User: An exposed phenylalanine, flanked by greasy and acidic side chains, marks the site on this MarR family winged helix-turn-helix regulator from Apilactobacillus kunkeei. The binder is a nanobody, and both chains are numbered sequentially.

Target: MHPTNLQNNLISMQISVIDFLTLFKDQEMFQKDIEHEFNIRRSTASTLLKRMEDKGLIRRAESNKDARQKQVILTDLAVQYEDDIQKFKVETQQQIHSFLSDEEYASLESSLDKIIKHMGD

Starting binder: QVQLVESGGGLVQAGDSLRLSCAASGRTFERLSLGWFRQAPGKERERVASILRAGDRTDYADSVKGRFTISRDNAKRTLYLQMNTLKPEDTAVYYCAANVAFLLNYWGQGTQVTVSS

In silico complex, binder last:
């Protein structure tokens, strides 16, 4: 598996959406779930998902639970990237950790948690 | 890093109840999207229940709907699965898992639930 292929074909936000949908692949997932998970506006989510659909990473399907919404479903192409995504995230965390002391890394994580918490307000 | 540790499994008889717990350490618990999964011998792992970030949506597999309830306690940083009216078909190793936005998916090591006839 080659990280270069992942980096050449995906942007950071698309990687995160694939990772999120992979965990919950056995339930119906909608655009609103992505809006909430990533704390982004509907227009931003619509643009993101259209770009992912154009790249063949997702498709839409009718919902069995809510006829007013269409499911967002990962394609086989996106699923094939899953292992590369996990490797990429692990390698990135290890690289950051190699430049920071344990204390510095813990401080970074705490700061990110505070930012994420307040973005939801 | 997020670490997840399940507990509360055991051997019970059909019709009994159990409550599973998943203790989370590390990052902010209330920002996790969480799920319970199970794997019976010789079968693929399946989702049992999920609770998306901030409790906005819960979902259940059809086989457990009405019998199992997922919940979380942010103050205790713990995810729960209340399992009522257990059946032999519920026998499996139960896992909790989390998605952390912009980070990795994290899995616990699992807890065995065995339901005898």
């Amino acid at each position: 598996m080659h990280p270069t292929n992942l980096q050449n074909n995906l942007i950071s936000m698309q990687i995160s959406v694939i990772d999120f949908l992979t965990l919950f692949k056995d339930q119906e997932m909608f655009q609103k779930d992505i809006e909430h998970e990533f704390n982004i506006r509907r227009s931003t989510a619509s643009t993101l998902l259209k770009r992912m659909e154009d790249k063949g990473l997702i498709r839409r399907a009718e919902s069995n639970k809510d006829a007013r919404q269409k499911q967002v479903i990962l394609t086989d192409l996106a699923v094939q990237y899953e292992d590369d995504i996990q490797k990429f995230k692990v390698e990135t965390q290890q690289q950051i950790h190699s430049f920071l002391s344990d204390e510095e890394y813990a401080s970074l994580e705490s700061s990110l948690d505070k930012i994420i918490k307040h973005m939801g307000d | 890093q997020v670490q997840l540790v399940e507990s509360g499994g055991g051997l019970v008889q059909a019709g009994d109840s159990l409550r599973l717990s998943c203790a989370a350490s590390g990052r902010t618990f209330e920002r996790l999207s969480l799920g319970w999964f199970r794997q019976a011998p010789g079968k693929e792992r399946e989702r049992v229940a999920s609770i998306l970030r901030a409790g906005d949506r819960t979902d259940y597999a059809d086989s457990v709907k009405g019998r199992f309830t997922i919940s979380r306690d942010n103050a205790k940083r713990t995810l729960y699965l209340q399992m009522n009216t257990l059946k032999p078909e519920d026998t499996a190793v139960y896992y909790c898992a989390a998605n952390v936005a912009f980070l990795l998916n994290y899995w616990g090591q699992g807890t065995q639930v065995t339901v005898s006839s």

Advisor: That residue is the target's F24. Every structure and effect on binding here is a computed estimate, not a measurement. Each design is compared with the parent, the best so far.

User: Does T28D make the binder less effective?

Advisor: Yes, it is predicted to be less effective. T28 in CDR1 only grazes the target's D113, and with aspartate there the complex cannot be placed reliably. Repulsion between neighboring carboxylates is a plausible cause. The parent stays.

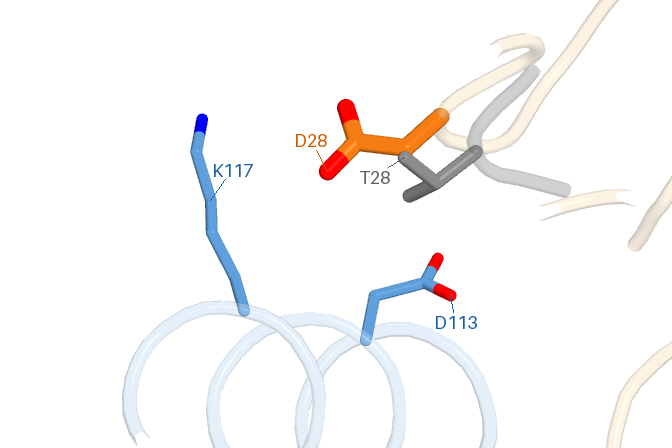
T28D near target D113 and K117, with the old side chain gray, the new one orange and target residues blue. In every panel, a dashed line is a polar contact in that particular model; the text goes by what most predictions agree on, which may be fewer bonds.

User: Evaluate R31L: better, worse or equivalent?

Advisor: Better, by prediction, so it enters the parent. R31 in CDR1 lies against the target's K117 and hydrogen-bonds to its backbone. Leucine gives up that bond but rests on both D113 and K117, suggesting that their carbon portions suit a compact nonpolar neighbor. The binder's R53 also gains a salt bridge to the target's E37.

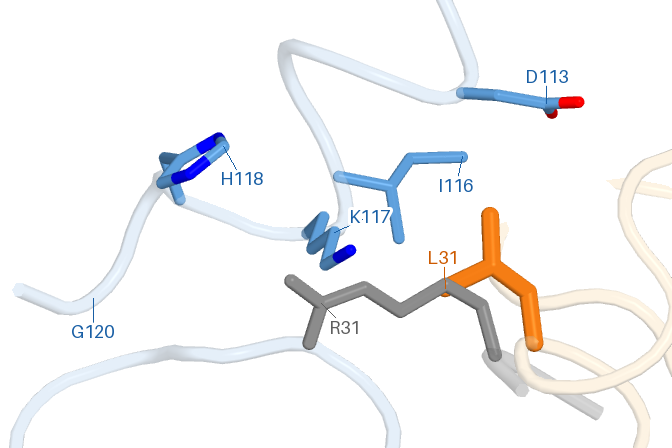
R31L with target D113, I116 and K117.

User: In which direction does A98F move binding, if any?

Advisor: Downward, in the prediction, so it is dropped. A98 in CDR3 just brushes the target's L23, while phenylalanine finds no lasting partner. The binder shifts and its T28 loses hydrogen bonds to the target's D113, perhaps because the ring does not fit the original arrangement.

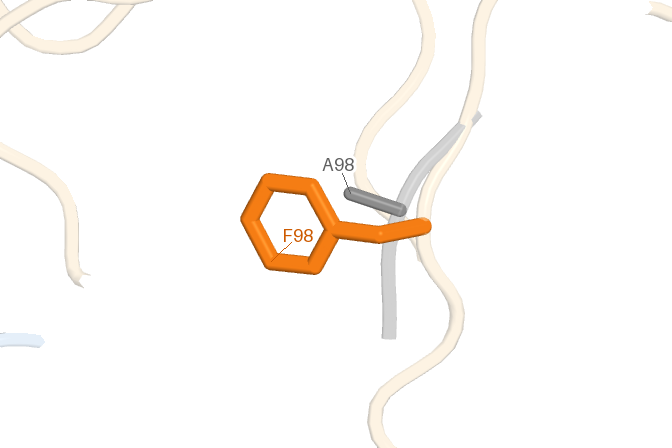
A98F, with the old binder laid onto the new pose and no target residue close enough to draw.

User: Does N99F+N105W bind less well than the parent?

Advisor: Yes, less well, as modelled. In CDR3, N99 touches the target's F20, while N105 contacts L23 and bonds to the backbone of D19. F99 instead meets S16, D19 and F38, and W105 extends to K89 and Q93. But the binder moves, and its S33 leaves the target's F24. Neither substitution can be blamed alone, and neither is kept.

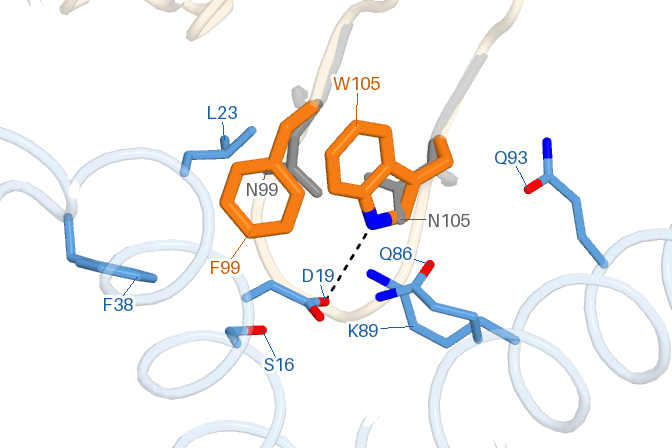
N99F+N105W near target S16, D19, L23, F38 and K89, with the old binder laid onto the new pose.

User: What would you expect L34G+L103V to do to binding strength?

Advisor: Probably weaken it greatly, so the parent stands. L34 in CDR1 hardly reaches the target's F24, and L103 in CDR3 makes a backbone hydrogen bond to K89. The variant has no dependable pose. Glycine might loosen the fold, or branched valine might strain the loop, but the pair cannot separate these possibilities.

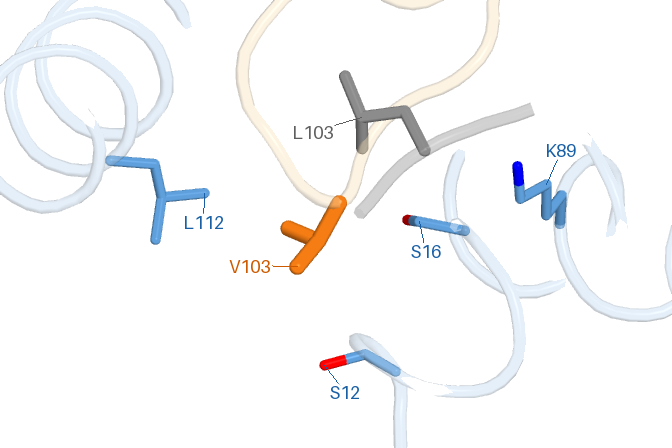
L103V with target S12, S16, K89 and L112.

User: Briefly: L34I+L104F and binding?

Advisor: No clear predicted effect, and the parent stays. I34 makes no persistent target contact. L104 in CDR3 lies on the target's Q86, K89 and V90, whereas F104, in a shifted pose, meets Q93, Y105, L108, E109 and L112. The binder loses contacts on F24 and D113, which may offset the new packing.

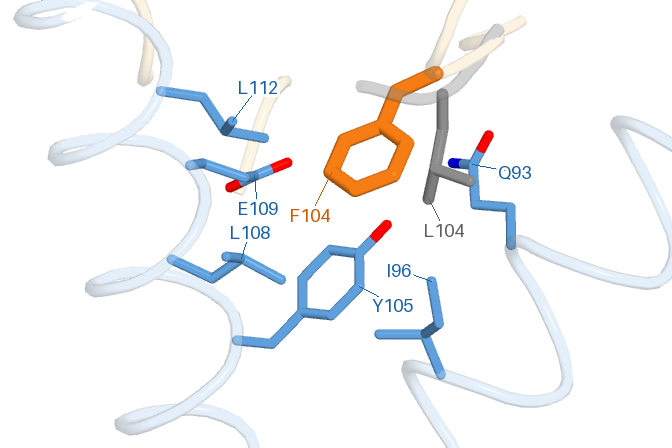
L104F near target Q93, Y105, L108, E109 and L112, with the old binder laid onto the new pose.

User: Is the binder less effective with N99H?

Advisor: No, it is predicted to be more effective, and H99 is carried forward. Asparagine touches the target's F20; histidine adds D19, E37 and F38, with a hydrogen bond to E37. A ring that is also polar seems suited to this mixed aromatic and acidic patch, where phenylalanine cannot offer the same bond.

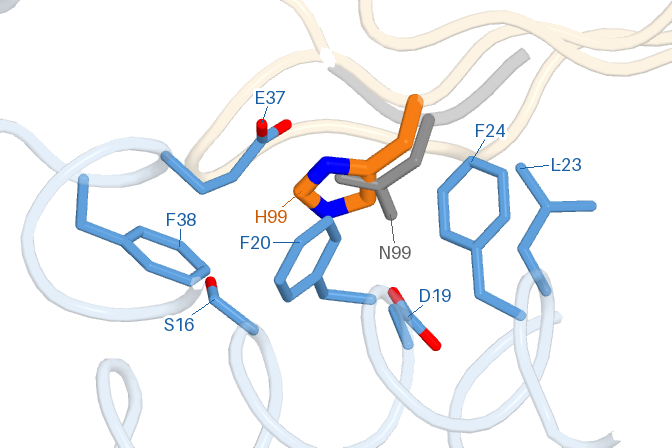
N99H with target D19, F20, E37 and F38.

User: Is L104Y better, worse or equivalent?

Advisor: Far worse, by prediction, and it is discarded. Leucine rests on the target's K89 and V90, while tyrosine leaves the docking uncertain. A large ring may not fit here, consistent with the displacement in the design containing F104.

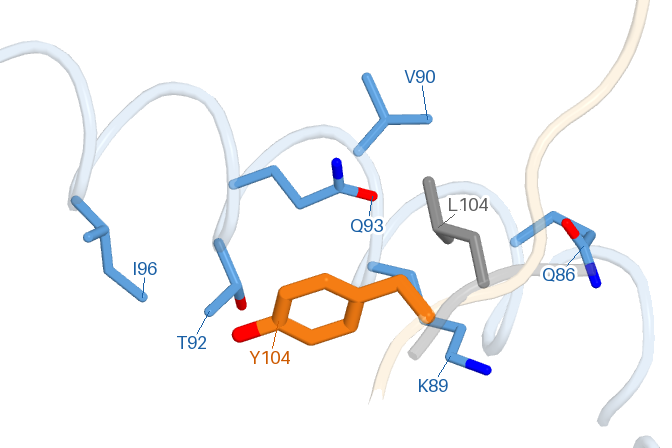
L104Y with target Q86, K89, V90 and Q93.

User: Which way does binding go with R53L?

Advisor: Neither way, as computed, so arginine stays. R53 in CDR2 bonds to the backbone of the target's H36 and E37 and forms a salt bridge with E37. Leucine simply leans on both residues. New packing elsewhere, including the binder's A101 on the target's I116, may compensate.

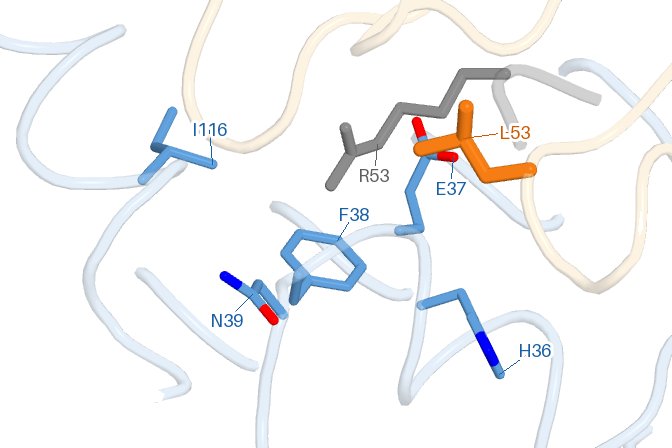
R53L with target H36 and E37.

User: Does R57S bind less well than the parent?

Advisor: No, about as well in the model, and the parent is unchanged. R57 in CDR2 bonds to the backbone of the target's E28, touches F30 and pairs with D33. Serine keeps none of this, so these interactions may be worth little, as is common when water competes for them.

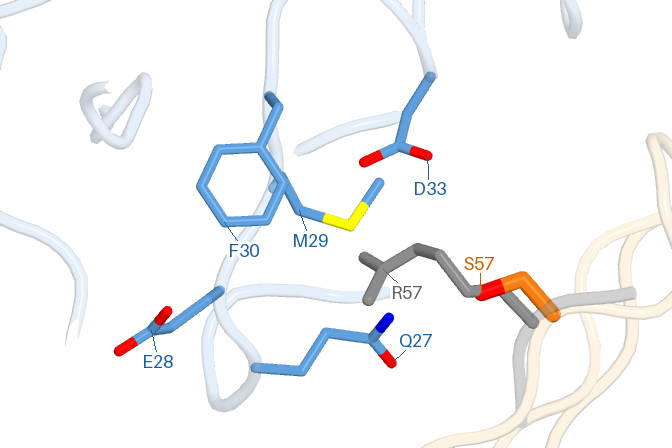
R57S with target E28, F30 and D33.

User: What should D59S+L104I do to binding strength?

Advisor: Probably weaken it sharply, so both are dropped. D59 in CDR2 touches the target's Q27 and forms a salt bridge with K65. In a shifted pose, S59 meets L23, F24 and D26 instead, while I104 leaves K89 and V90 for faint contacts around Y105. The lost charge pair may matter, but its effect is not isolated.

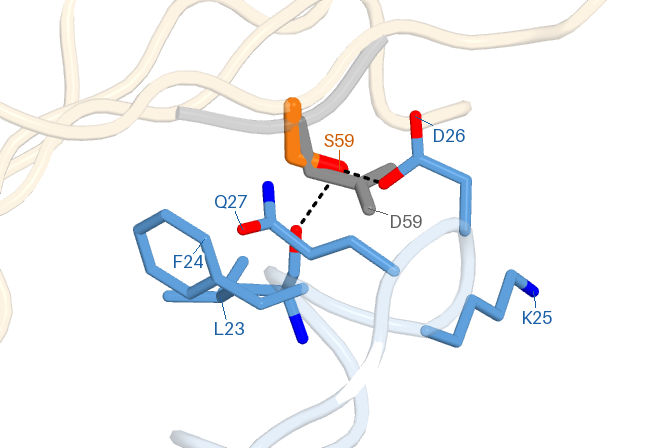
D59S near target L23, F24, D26 and Q27, with the old binder laid onto the new pose.

User: In short: L103S and binding?

Advisor: A predicted improvement, and S103 joins the parent. Both residues make the same backbone hydrogen bond to the target's K89, so the contacts do not explain the gain. Possibly a small polar side chain is more comfortable than a leucine with nothing on the target to cover.

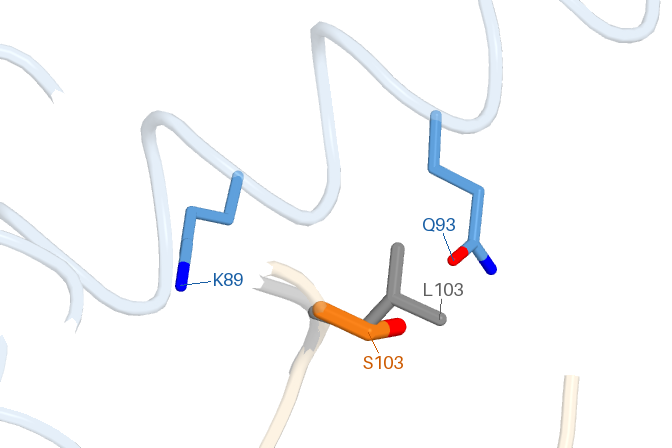
L103S with target K89 and Q93.

User: Does S33D make the binder less effective?

Advisor: Yes, less effective by prediction, so serine stays. S33 in CDR1 sits against the target's F24 and hydrogen-bonds to E37. Aspartate still touches F24 but replaces that bond with a nearby like charge, probably a poor trade. The binder's H99 also loses the target's F38.

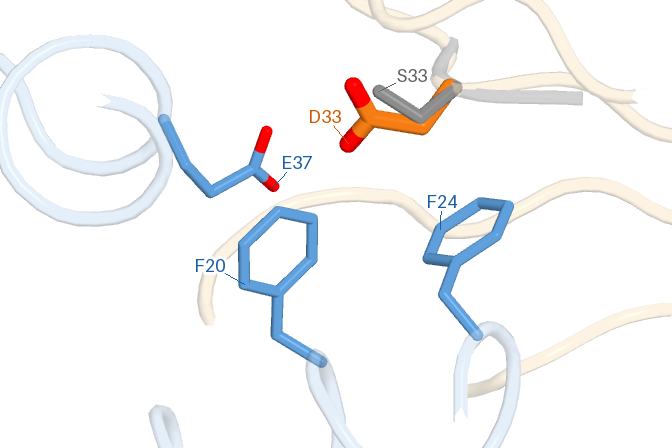
S33D with target F20, F24 and E37.

User: Evaluate A54G: better, worse or equivalent?

Advisor: Equivalent, as modelled, and alanine is retained. The methyl of A54 in CDR2 touches the target's H36, and glycine loses that contact, which apparently contributes little.

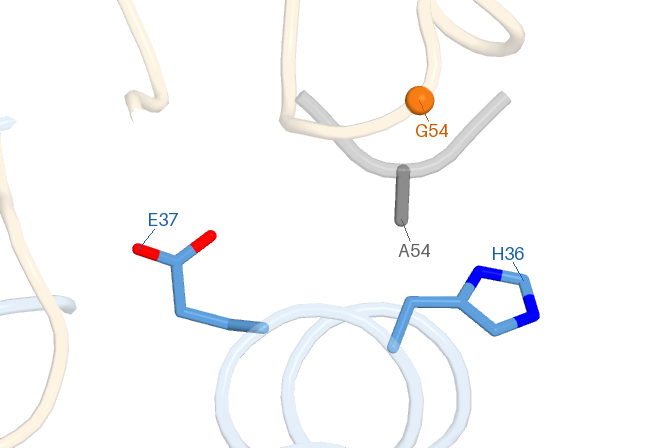
A54G with target H36 and E37.

User: What is the direction of any change with V100L+L104G?

Advisor: Upward: predicted binding improves, and both enter the parent. In CDR3, V100 has no regular target partner, and L100 only skims D113. G104 gives up leucine's packing on K89 and V90, staying in faint contact with D19 and K89. The contacts do not account for the gain. Glycine may let the loop settle, but neither substitution earns the credit alone.

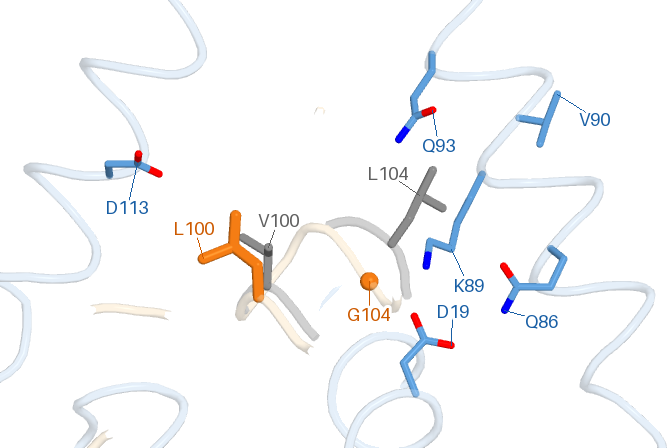
V100L+L104G with target D19, K89, V90 and D113.

User: Does L31I+S33G bind less well than the parent?

Advisor: Yes, far less well in the prediction, so the parent stands. I31 touches the target's D113, I116 and K117, just as leucine does. G33 loses the bond to E37 and most of its contact with F24. That makes glycine the likelier culprit, although isoleucine's different shape could contribute.

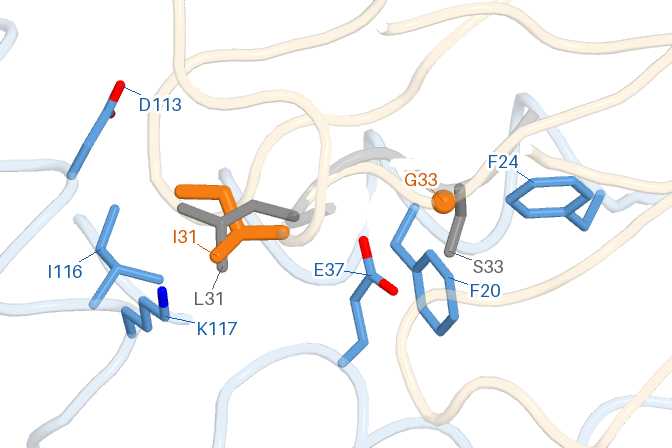
L31I+S33G with target F24, E37, D113, I116 and K117.

User: What do you expect of R57I+L100I?

Advisor: Probably no change in binding, and neither is adopted. I57 abandons arginine's bonds to the target's E28 and D33, merely grazing D33. I100 brushes D113, like leucine, and also I116. As with R57S, the arginine looks dispensable.

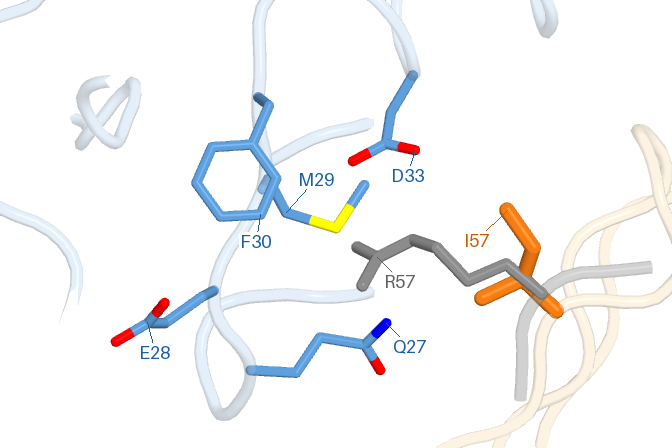
R57I with target E28, F30 and D33.

User: Briefly: S33W and binding?

Advisor: It impairs predicted binding and is dropped. Tryptophan spreads over the target's F20, L23 and F24 but loses serine's bond to E37, and the binder's S50 loses contact with F24. Every replacement tried at position 33 forfeits that bond, suggesting it matters more than added nonpolar surface.

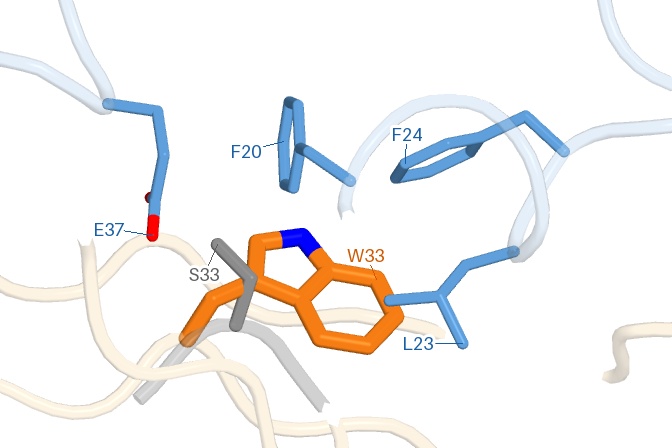
S33W with target F20, L23, F24 and E37.

User: Is the binder less effective with L52M?

Advisor: No, it is predicted to be about equally effective, so leucine stays. L52 in CDR2 contacts the target's F20, F24 and D33. Methionine loses D33 but still covers both rings, which is presumably the main job here.

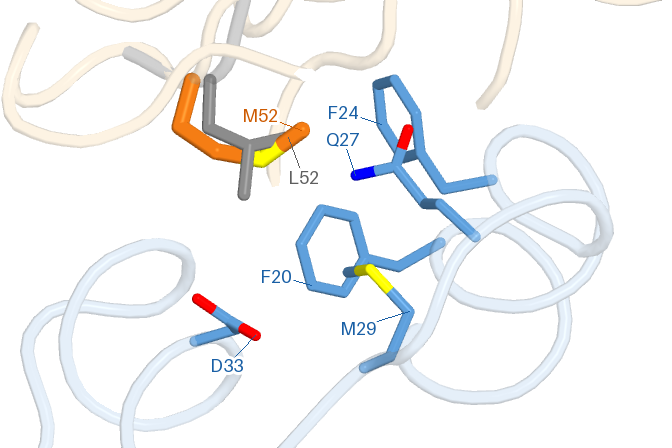
L52M with target F20, F24 and D33.

User: Which design is best overall, and what does this target want?

Advisor: The best carries R31L+N99H+V100L+L103S+L104G. It has a confidently modelled interface and is predicted to bind far better than the starting binder.

Its sequence: QVQLVESGGGLVQAGDSLRLSCAASGRTFELLSLGWFRQAPGKERERVASILRAGDRTDYADSVKGRFTISRDNAKRTLYLQMNTLKPEDTAVYYCAAHLAFSGNYWGQGTQVTVSS

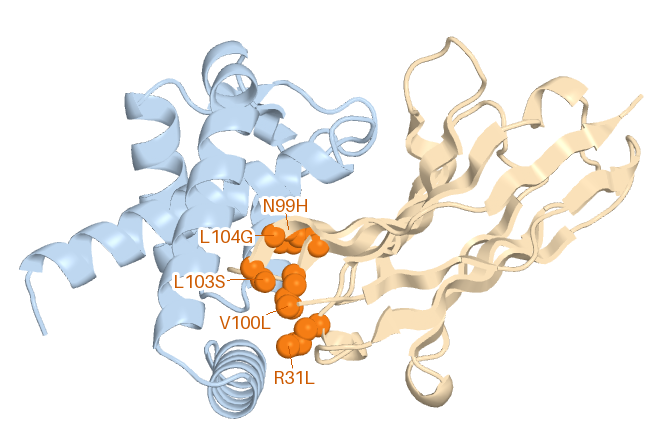
The whole final complex, with the target pale blue, the binder pale orange and side chains that differ from the start as orange spheres.

The predictions favor nonpolar cover for the target's F20, L23, F24 and F38, combined with hydrogen bonds to E37. On the binder, that means leucine or methionine at 52, a small donor like serine at 33, and histidine at 99. The binder's F37, F102 and W107 add packing, though no substitution tests them. Leucine at 31 suits the target's D113, I116 and K117, and CDR3 fares best with serine at 103 and with leucine at 100 paired with glycine at 104.

Binder positions 53, 54 and 57 appear tolerant, while D59 is prudent to keep opposite the target's K65. The predictions disfavor acids at binder positions 28 and 33, beside the target's D113 and E37, and large rings at 33 and 98 or tyrosine at 104.